Q: What are the two sequences?

A: The target is methionine--tRNA ligase, possibly just one domain of it: MTGARAGRRDNGDRRRNHDQDPRSPDVITIDDVARLDLRVGTVRSARHHPDADRLLVLEVDLGEGEPRQLVAGIKTWYTPEGLVGRQVVVVANLQPATLRGVESRGMLLAVEDASGVCVLAPERPVAPGSKVR

The starting design is an 80-residue minibinder: SNSEAAVNRFLHMLRIASYAGDDEELKKEAEEQLRRLLREGFISKKQMRAYIKRYRAEGSKQGDVRAAIFEAVLKEAESQ

Computed backbone of the complex, before any changes:
């Protein structure tokens, strides 16, 4: 990831690459999409992070035999009790992160609008571990 | 590479932490980790400026939180 943004595919024309439209993300290929392992998981348990006030620790069933631990910063909008049984969309092949000593082996997907944060979920219940295509 | 993987782990952590933007201890930890990446040469000041530009362009609270962490560390590094 570099600070240089390609303009209109002009090689070397730096003069007009002023203030490129910040809402024009890089174009990716379908192979880039295929590299993502997006799955639906079911939250089997959730708890407050022991050492971070705003984080939740989730055990998410991704159809892998044992639930997978994820950390999520959605406590302002969701309670542990309200999350149990809910389905979420997870990036399952992300390099793990550690937050205040707790490992997150993926990342749930969410959006924020004027009403707050909303986790992404399938429109109807599906089998845990179902792949997003 | 080792540096790319370290930066990517930090970015993953930061994305999760940015939803908890008013958690001062997480903010301090993120700044310390980024400071370390910069000191060890795993990320450059040029790359940090690019991240700031991208995050501010999102127009989101989370993007602003992420940008502020980069800005704080960059300002420290540039003020000597």
């Amino acid at each position: 990831m570099t600070g240089a943004r390609a303009g209109r595919r002009d090689n070397g024309d730096r003069r007009r690459n002023h203030d490129q439209d910040p809402r024009s993300p890089d174009v990716i290929t379908i192979d880039d999409v295929a590299r993502l392992d997006l799955r639906v998981g079911t939250v089997r348990s959730a708890r407050h992070h022991p050492d971070a006030d705003r984080l939740l620790v989730l055990e998410v069933d991704l159809g892998e035999g044992e639930p997978r631990q994820l950390v999520a910063g959605i406590k302002t909008w969701y309670t542990p009790e309200g999350l149990v049984g809910r389905q979420v969309v997870v990036v399952a092949n992300l390099q793990p992160a550690t937050l205040r000593g707790v490992e997150s082996r993926g990342m749930l997907l969410a959006v924020e609008d004027a009403s707050g944060v909303c986790v992404l979920a399938p429109e109807r219940p599906v089998a845990p571990g179902s792949k997003v295509r | 590479s080792n540096s790319e993987a370290a930066v990517n782990r930090f970015l993953h952590m930061l994305r999760i932490a940015s939803y908890a933007g008013d958690d001062e201890e997480l903010k301090k930890e993120a700044e310390e980790q980024l400071r370390r990446l910069l000191r060890e040469g795993f990320i450059s000041k040029k790359q940090m400026r690019a991240y700031i530009k991208r995050y501010r362009a999102e127009g989101s609270k989370q993007g602003d939180v992420r940008a502020a962490i980069f800005e704080a560390v960059l300002k420290e590094a540039e003020s000597q």

Q: Where does it sit?

A: Its first helix lies across target strands and loops that present Val71, Leu94, Leu99 and Met107. Its second helix faces the target's Arg100, the loop between the two helices meets the target's Arg54, and its fourth helix reaches Glu112. All structures and outcomes here are computational predictions, presumably reasonable guesses but not measured results.

Q: The first trial puts threonine in place of Arg15, in the binder's first helix. What happens?

A: Arg15 rests against the target's Met107. The variant ranks better and becomes the template, the design that further substitutions build on. Threonine keeps the contact, so a short, uncharged side chain may suit this hydrophobic neighbor better.

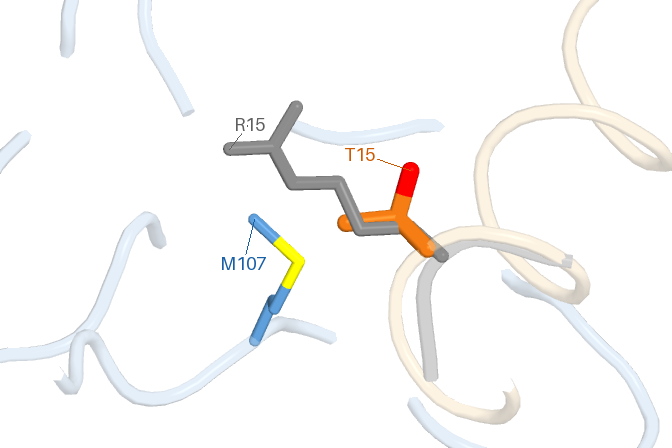
Threonine in place of Arg15 beside Met107, with the old side chain gray, the new one orange and target residues blue. In every panel, a dashed line is a polar contact in that particular model; the description keeps to bonds found in a majority of the models.

Q: What about isoleucine in place of Leu26 and methionine in place of Gln33, in the second helix?

A: Leu26 lies against the target's Leu55 and Arg100, while Gln33 grazes Thr98. Predicted affinity decreases sharply. The binder shifts, Ile26 trades Arg100 for Ala52, and Met33 finds no steady partner. Isoleucine's branching near the backbone may fit poorly, but neither substitution is tested alone.

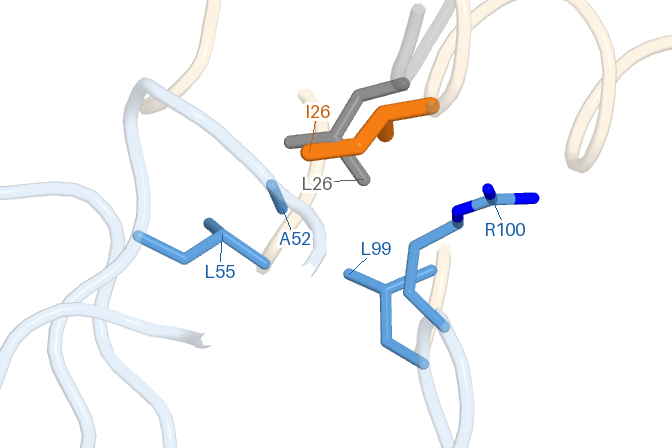
Isoleucine in place of Leu26, near the target's Leu55 and Arg100.

Q: And glutamate in place of Lys53, in the third helix?

A: Lys53 touches the target's Pro22. The change is predicted to be very damaging, and the model cannot place the binder with confidence. That one contact does not explain so large an effect.

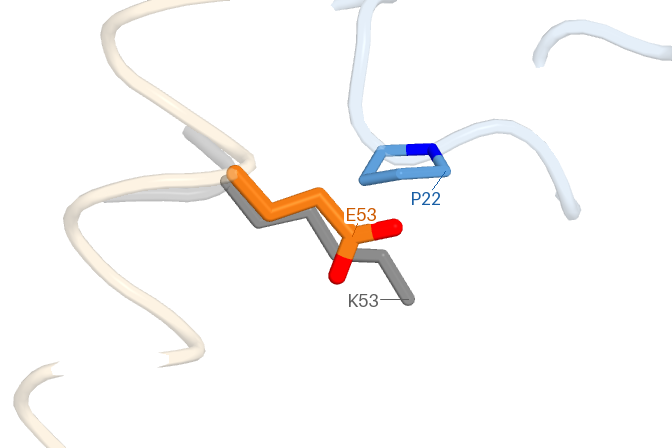
Glutamate in place of Lys53 near the target's Pro22, with the variant overlaid on the template's pose.

Q: Suppose histidine goes in place of Thr15, glutamate in place of Arg36 and isoleucine in place of Met48?

A: Only Thr15 has a steady target partner, Met107. This variant ranks far worse. No reliable binding arrangement emerges, so contacts cannot show which substitution is responsible.

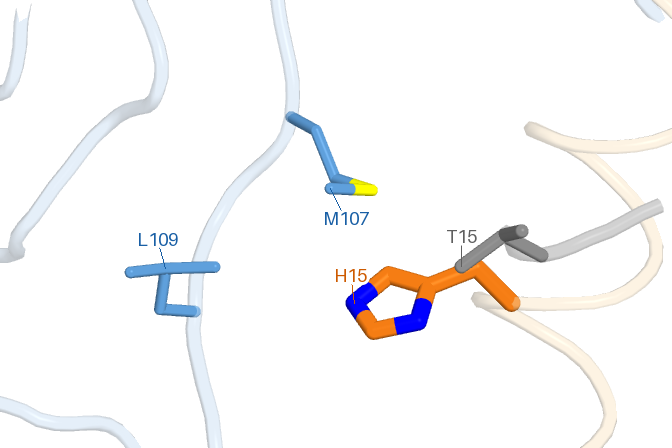
Histidine in place of Thr15, near the target's Met107 and Leu109.

Q: How about threonine in place of Ser60 and serine in place of Gln62?

A: Ser60, in a loop, has no lasting target contact; Gln62, in the fourth helix, hydrogen-bonds to the target's Glu112. The pair is predicted to be advantageous and enters the template. Thr60 now touches Glu112, as does the binder's Tyr19, and Ser62 hydrogen-bonds to it through both side chain and backbone. This closer fit may outweigh the loss of the binder's Lys61 salt bridge to that glutamate.

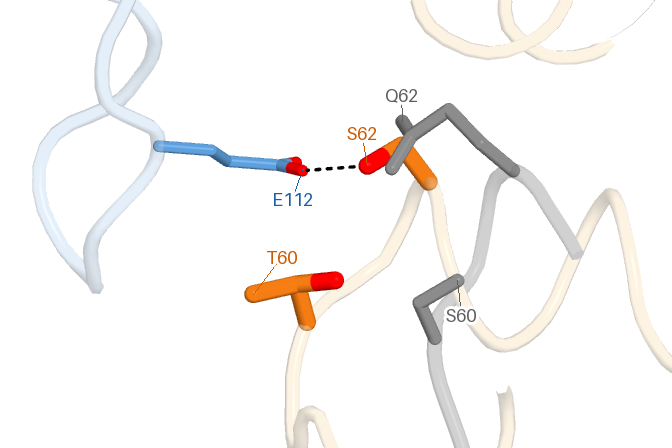
Threonine in place of Ser60 and serine in place of Gln62, by the target's Glu112.

Q: What does aspartate in place of Ala20 do?

A: Ala20, in the first helix, sits against the target's Arg54. The variant is inferior by the score, although aspartate forms a salt bridge with Arg54 and a hydrogen bond to Thr76. Stripping water from a charged group may cost more here than those bonds return.

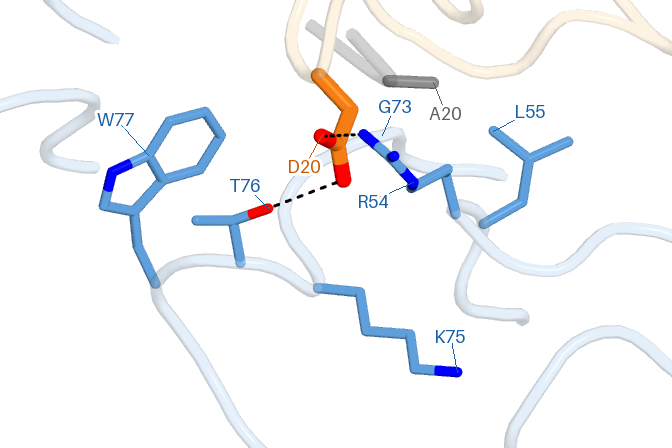
Aspartate in place of Ala20, near the target's Arg54 and Thr76.

Q: And glutamate in place of Gly21, glutamine in place of Glu29 and histidine in place of Ser62?

A: On the target, Gly21 brushes Arg54, Glu29 forms a salt bridge with Arg100, and Ser62 bonds to Glu112. Together the substitutions are predicted to be very harmful. The binder moves, Glu21 has no steady partner, Gln29 hardly reaches Arg100, and His62 touches Glu112 without hydrogen bonds. Losing polar anchors at two sites is a plausible cause.

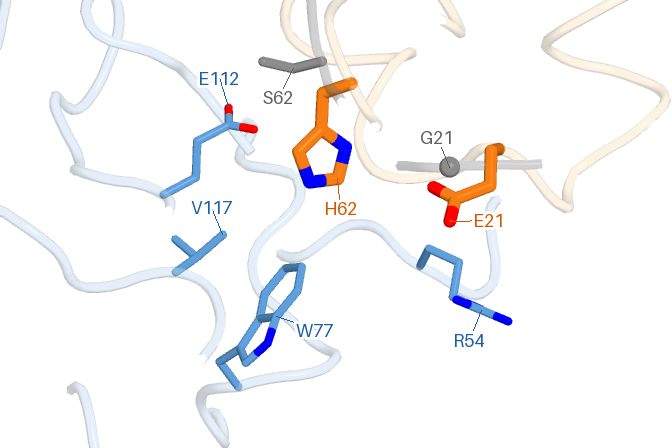
Histidine in place of Ser62 and glutamate in place of Gly21, with the target's Glu112 and Arg54.

Q: What of asparagine in place of Thr15?

A: Thr15 leans on the target's Met107. Predicted affinity is about unchanged, so threonine stays. Asparagine makes the same contact, suggesting that either small polar residue serves.

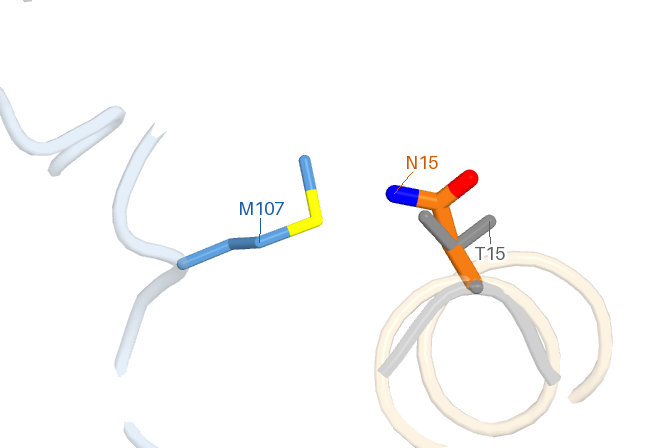
Asparagine in place of Thr15, beside the target's Met107.

Q: How do leucine in place of His12 and glutamine in place of the binder's Arg54 fare?

A: His12 nestles among the target's Leu94, Pro96, Ala97, Gly106 and Met107, hydrogen-bonding to the backbone of Gln95 and Gly106. The binder's Arg54 just skims the target's Arg23. The pair is predicted to be tolerated, but is not kept. Gln54 remains peripheral, and Leu12 touches Leu94, Gln95 and Ala97 without the hydrogen bonds. Hydrophobic packing may compensate.

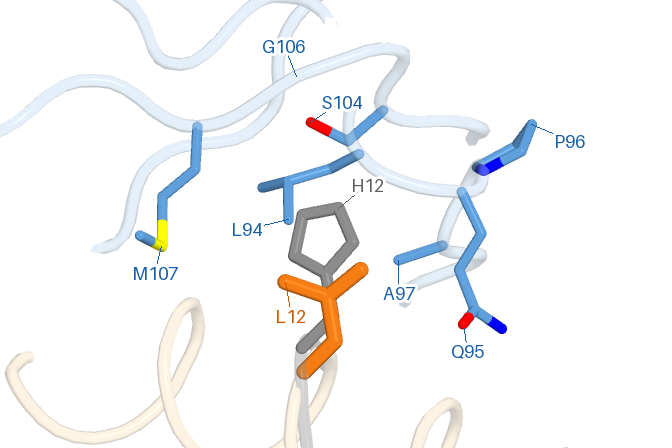
Leucine in place of His12, among the target's Leu94, Gln95 and Ala97.

Q: What about leucine in place of Thr15, glycine in place of Ala20 and phenylalanine in place of Ala50?

A: Thr15 contacts the target's Met107 and Ala20 its Arg54; Ala50 has no steady partner. Predicted affinity decreases greatly. Leu15 still meets Met107, Gly20 bonds to Arg54 through its backbone, and Phe50 gains nothing. The binder's Ile16 loses Met107 and its Tyr19 loses Val117. Glycine may loosen the helix, though its share is uncertain.

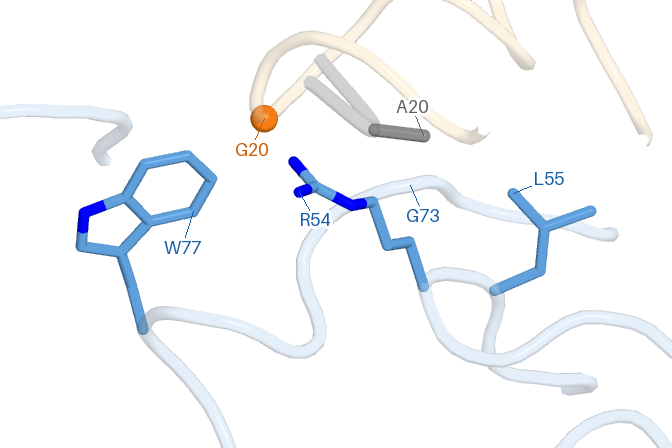
Glycine in place of Ala20, near the target's Arg54 and Gly73.

Q: And valine in place of Asp22, arginine in place of Glu25 and phenylalanine in place of Ala57?

A: Asp22 and Glu25 lightly touch the target's Arg54 and Arg100 respectively; Ala57 makes no lasting contact. The result ranks worse. Val22 and Phe57 add no contacts, while Arg25 brings positive charge close to Arg100 and the binder's Leu26 loses the target's Leu55. Repulsion may contribute.

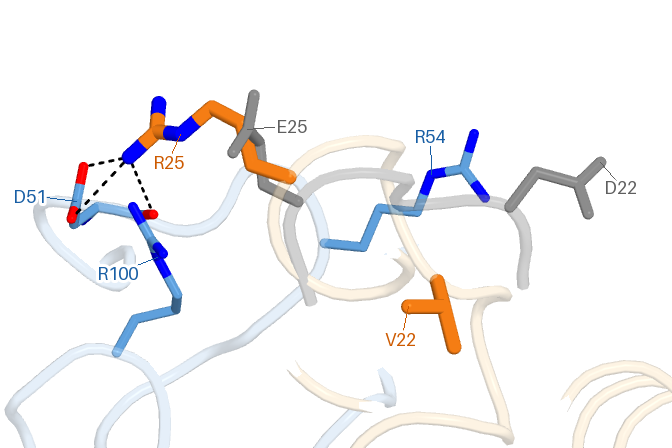
Arginine in place of Glu25 and valine in place of Asp22, near the target's Arg100 and Arg54.

Q: What if arginine in place of Glu25 comes with lysine in place of Ala5 and isoleucine in place of Ala20?

A: Glu25 and Ala5 graze the target's Arg100 and Gln95, and Ala20 rests on its Arg54. This combination is predicted to be damaging. Lys5 gains a backbone hydrogen bond to Gln95 and Ile20 spreads across Arg54, Leu55 and Gly73, but Arg25 again approaches Arg100. Repulsion or crowding could outweigh the added contacts.

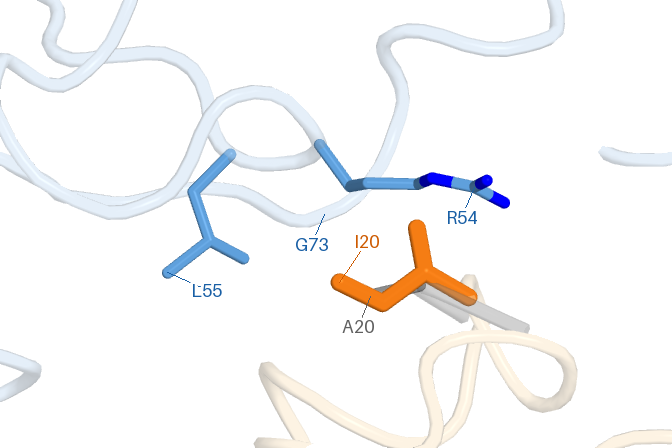
Isoleucine in place of Ala20, with the target's Arg54, Leu55 and Gly73.

Q: How about leucine in place of Met13 and glutamate in place of Asp22?

A: Met13 lies on the target's Leu99, and Asp22 brushes its Arg54. The variant is far inferior by the score. Leu13 still reaches Leu99, but Glu22 has no steady contact, and the binder's Ile16 and Tyr19 lose Met107 and Ala110 respectively. Methionine's flexibility may help seat the helix, though these contacts hardly explain the size of the drop.

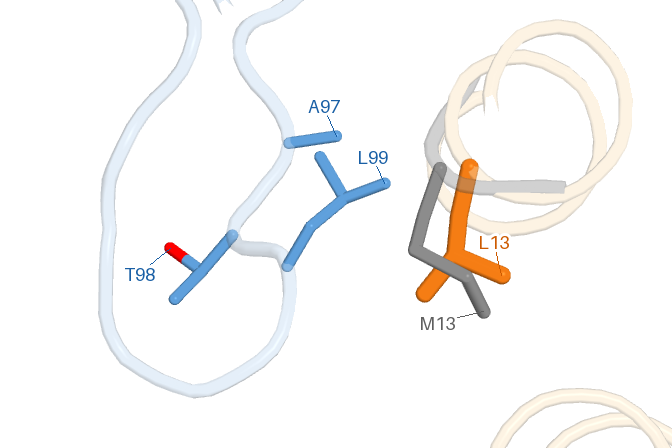
Leucine in place of Met13, beside the target's Leu99.

Q: And lysine in place of Ala5 alone?

A: Ala5 only skims the target's Gln95. The change is predicted to be harmless, and the template stands. The backbone bond to Gln95 reappears, apparently worth little. The earlier loss therefore more likely came from Ile20 or Arg25.

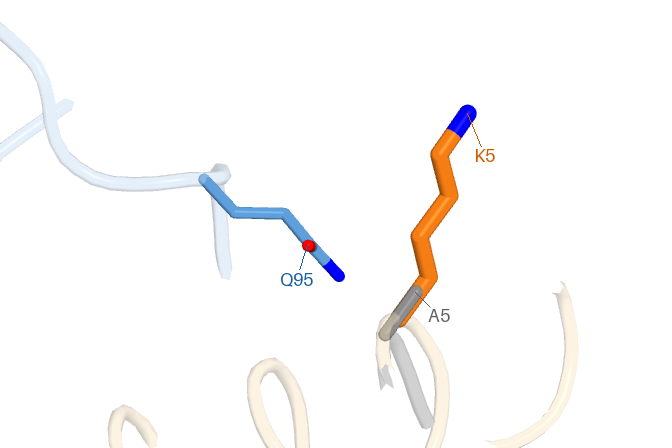
Lysine in place of Ala5, beside the target's Gln95.

Q: What happens with serine in place of Arg9, asparagine in place of Thr15 and leucine in place of Tyr19?

A: On the target, Arg9 touches Gln95, Thr15 touches Met107, and Tyr19 covers Gly73, Ala110, Glu112 and Val117. Predicted affinity increases, and all three substitutions join the template. Ser9 hydrogen-bonds to Pro96's backbone, Asn15 keeps Met107, and Leu19 retains Glu112 and Val117. The binder's Asn8 and Ala20 gain Gln95 and Gly73, so smaller side chains may let the helix settle closer. Asn15 was neutral alone, which points toward the other two.

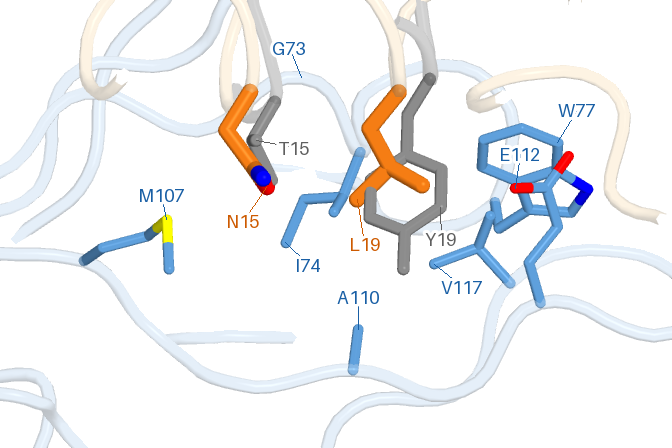
Leucine in place of Tyr19 and asparagine in place of Thr15, near the target's Val117, Glu112 and Met107.

Q: And aspartate in place of Glu25, glutamate in place of Lys53 and leucine in place of the binder's Arg54?

A: Glu25 forms a salt bridge with the target's Arg100, Lys53 touches its Pro22, and the binder's Arg54 grazes the target's Thr2. The variant ranks about level and is not adopted. Asp25 scarcely reaches Arg100, and the other two have no steady partners. Glu53 ranked far worse earlier, so its effect seems to depend on context, for reasons the contacts leave unclear.

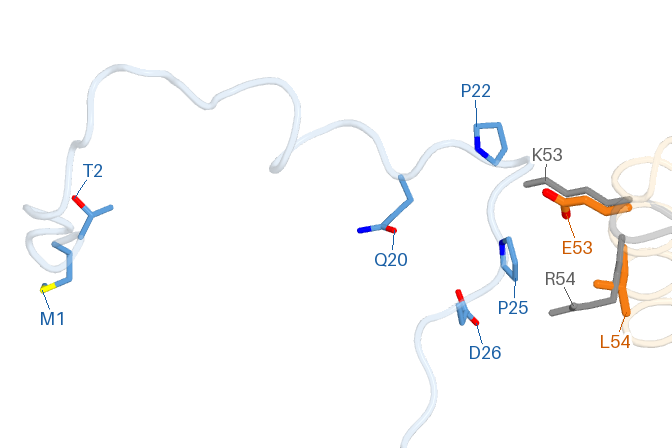
Leucine in place of Arg54 and glutamate in place of Lys53, near the target's Thr2 and Pro22.

Q: Which design is best overall?

A: The template carrying Ser9, Asn15, Leu19, Thr60 and Ser62 ranks far better than the start, with a confidently predicted interface: SNSEAAVNSFLHMLNIASLAGDDEELKKEAEEQLRRLLREGFISKKQMRAYIKRYRAEGTKSGDVRAAIFEAVLKEAESQ

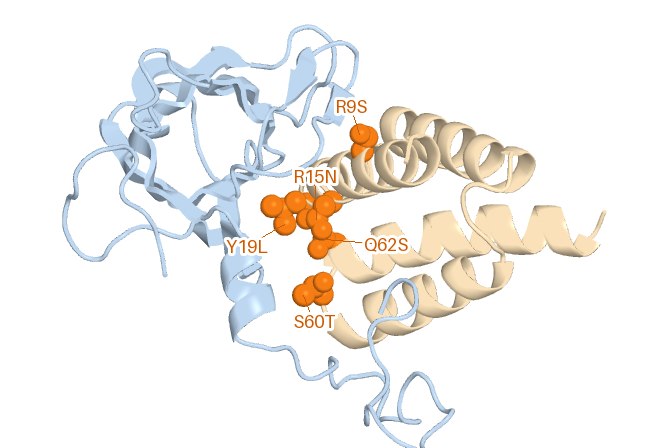
The final complex, target pale blue and binder pale orange, with side chains that differ from the start as orange spheres.

Q: What does this target want from a binder?

A: The predictions favor a first helix with hydrophobic Met13 and Ile16 on the target's Leu99 and Val71, Leu19 on its Val117, and histidine, or perhaps leucine, at binder position 12 beside its Leu94. They favor small polar residues at 9 and 15 and alanine at 20. Around that core, they favor Leu26 against the target's Leu55, acidic residues at 25 and 29 facing its Arg100, and Thr60 and Ser62 at its Glu112.

They disfavor aspartate at 20 and, less certainly because other substitutions came along, positive charge at 25, isoleucine at 26 and leucine at 13. Extra contacts alone do not ensure higher predicted affinity.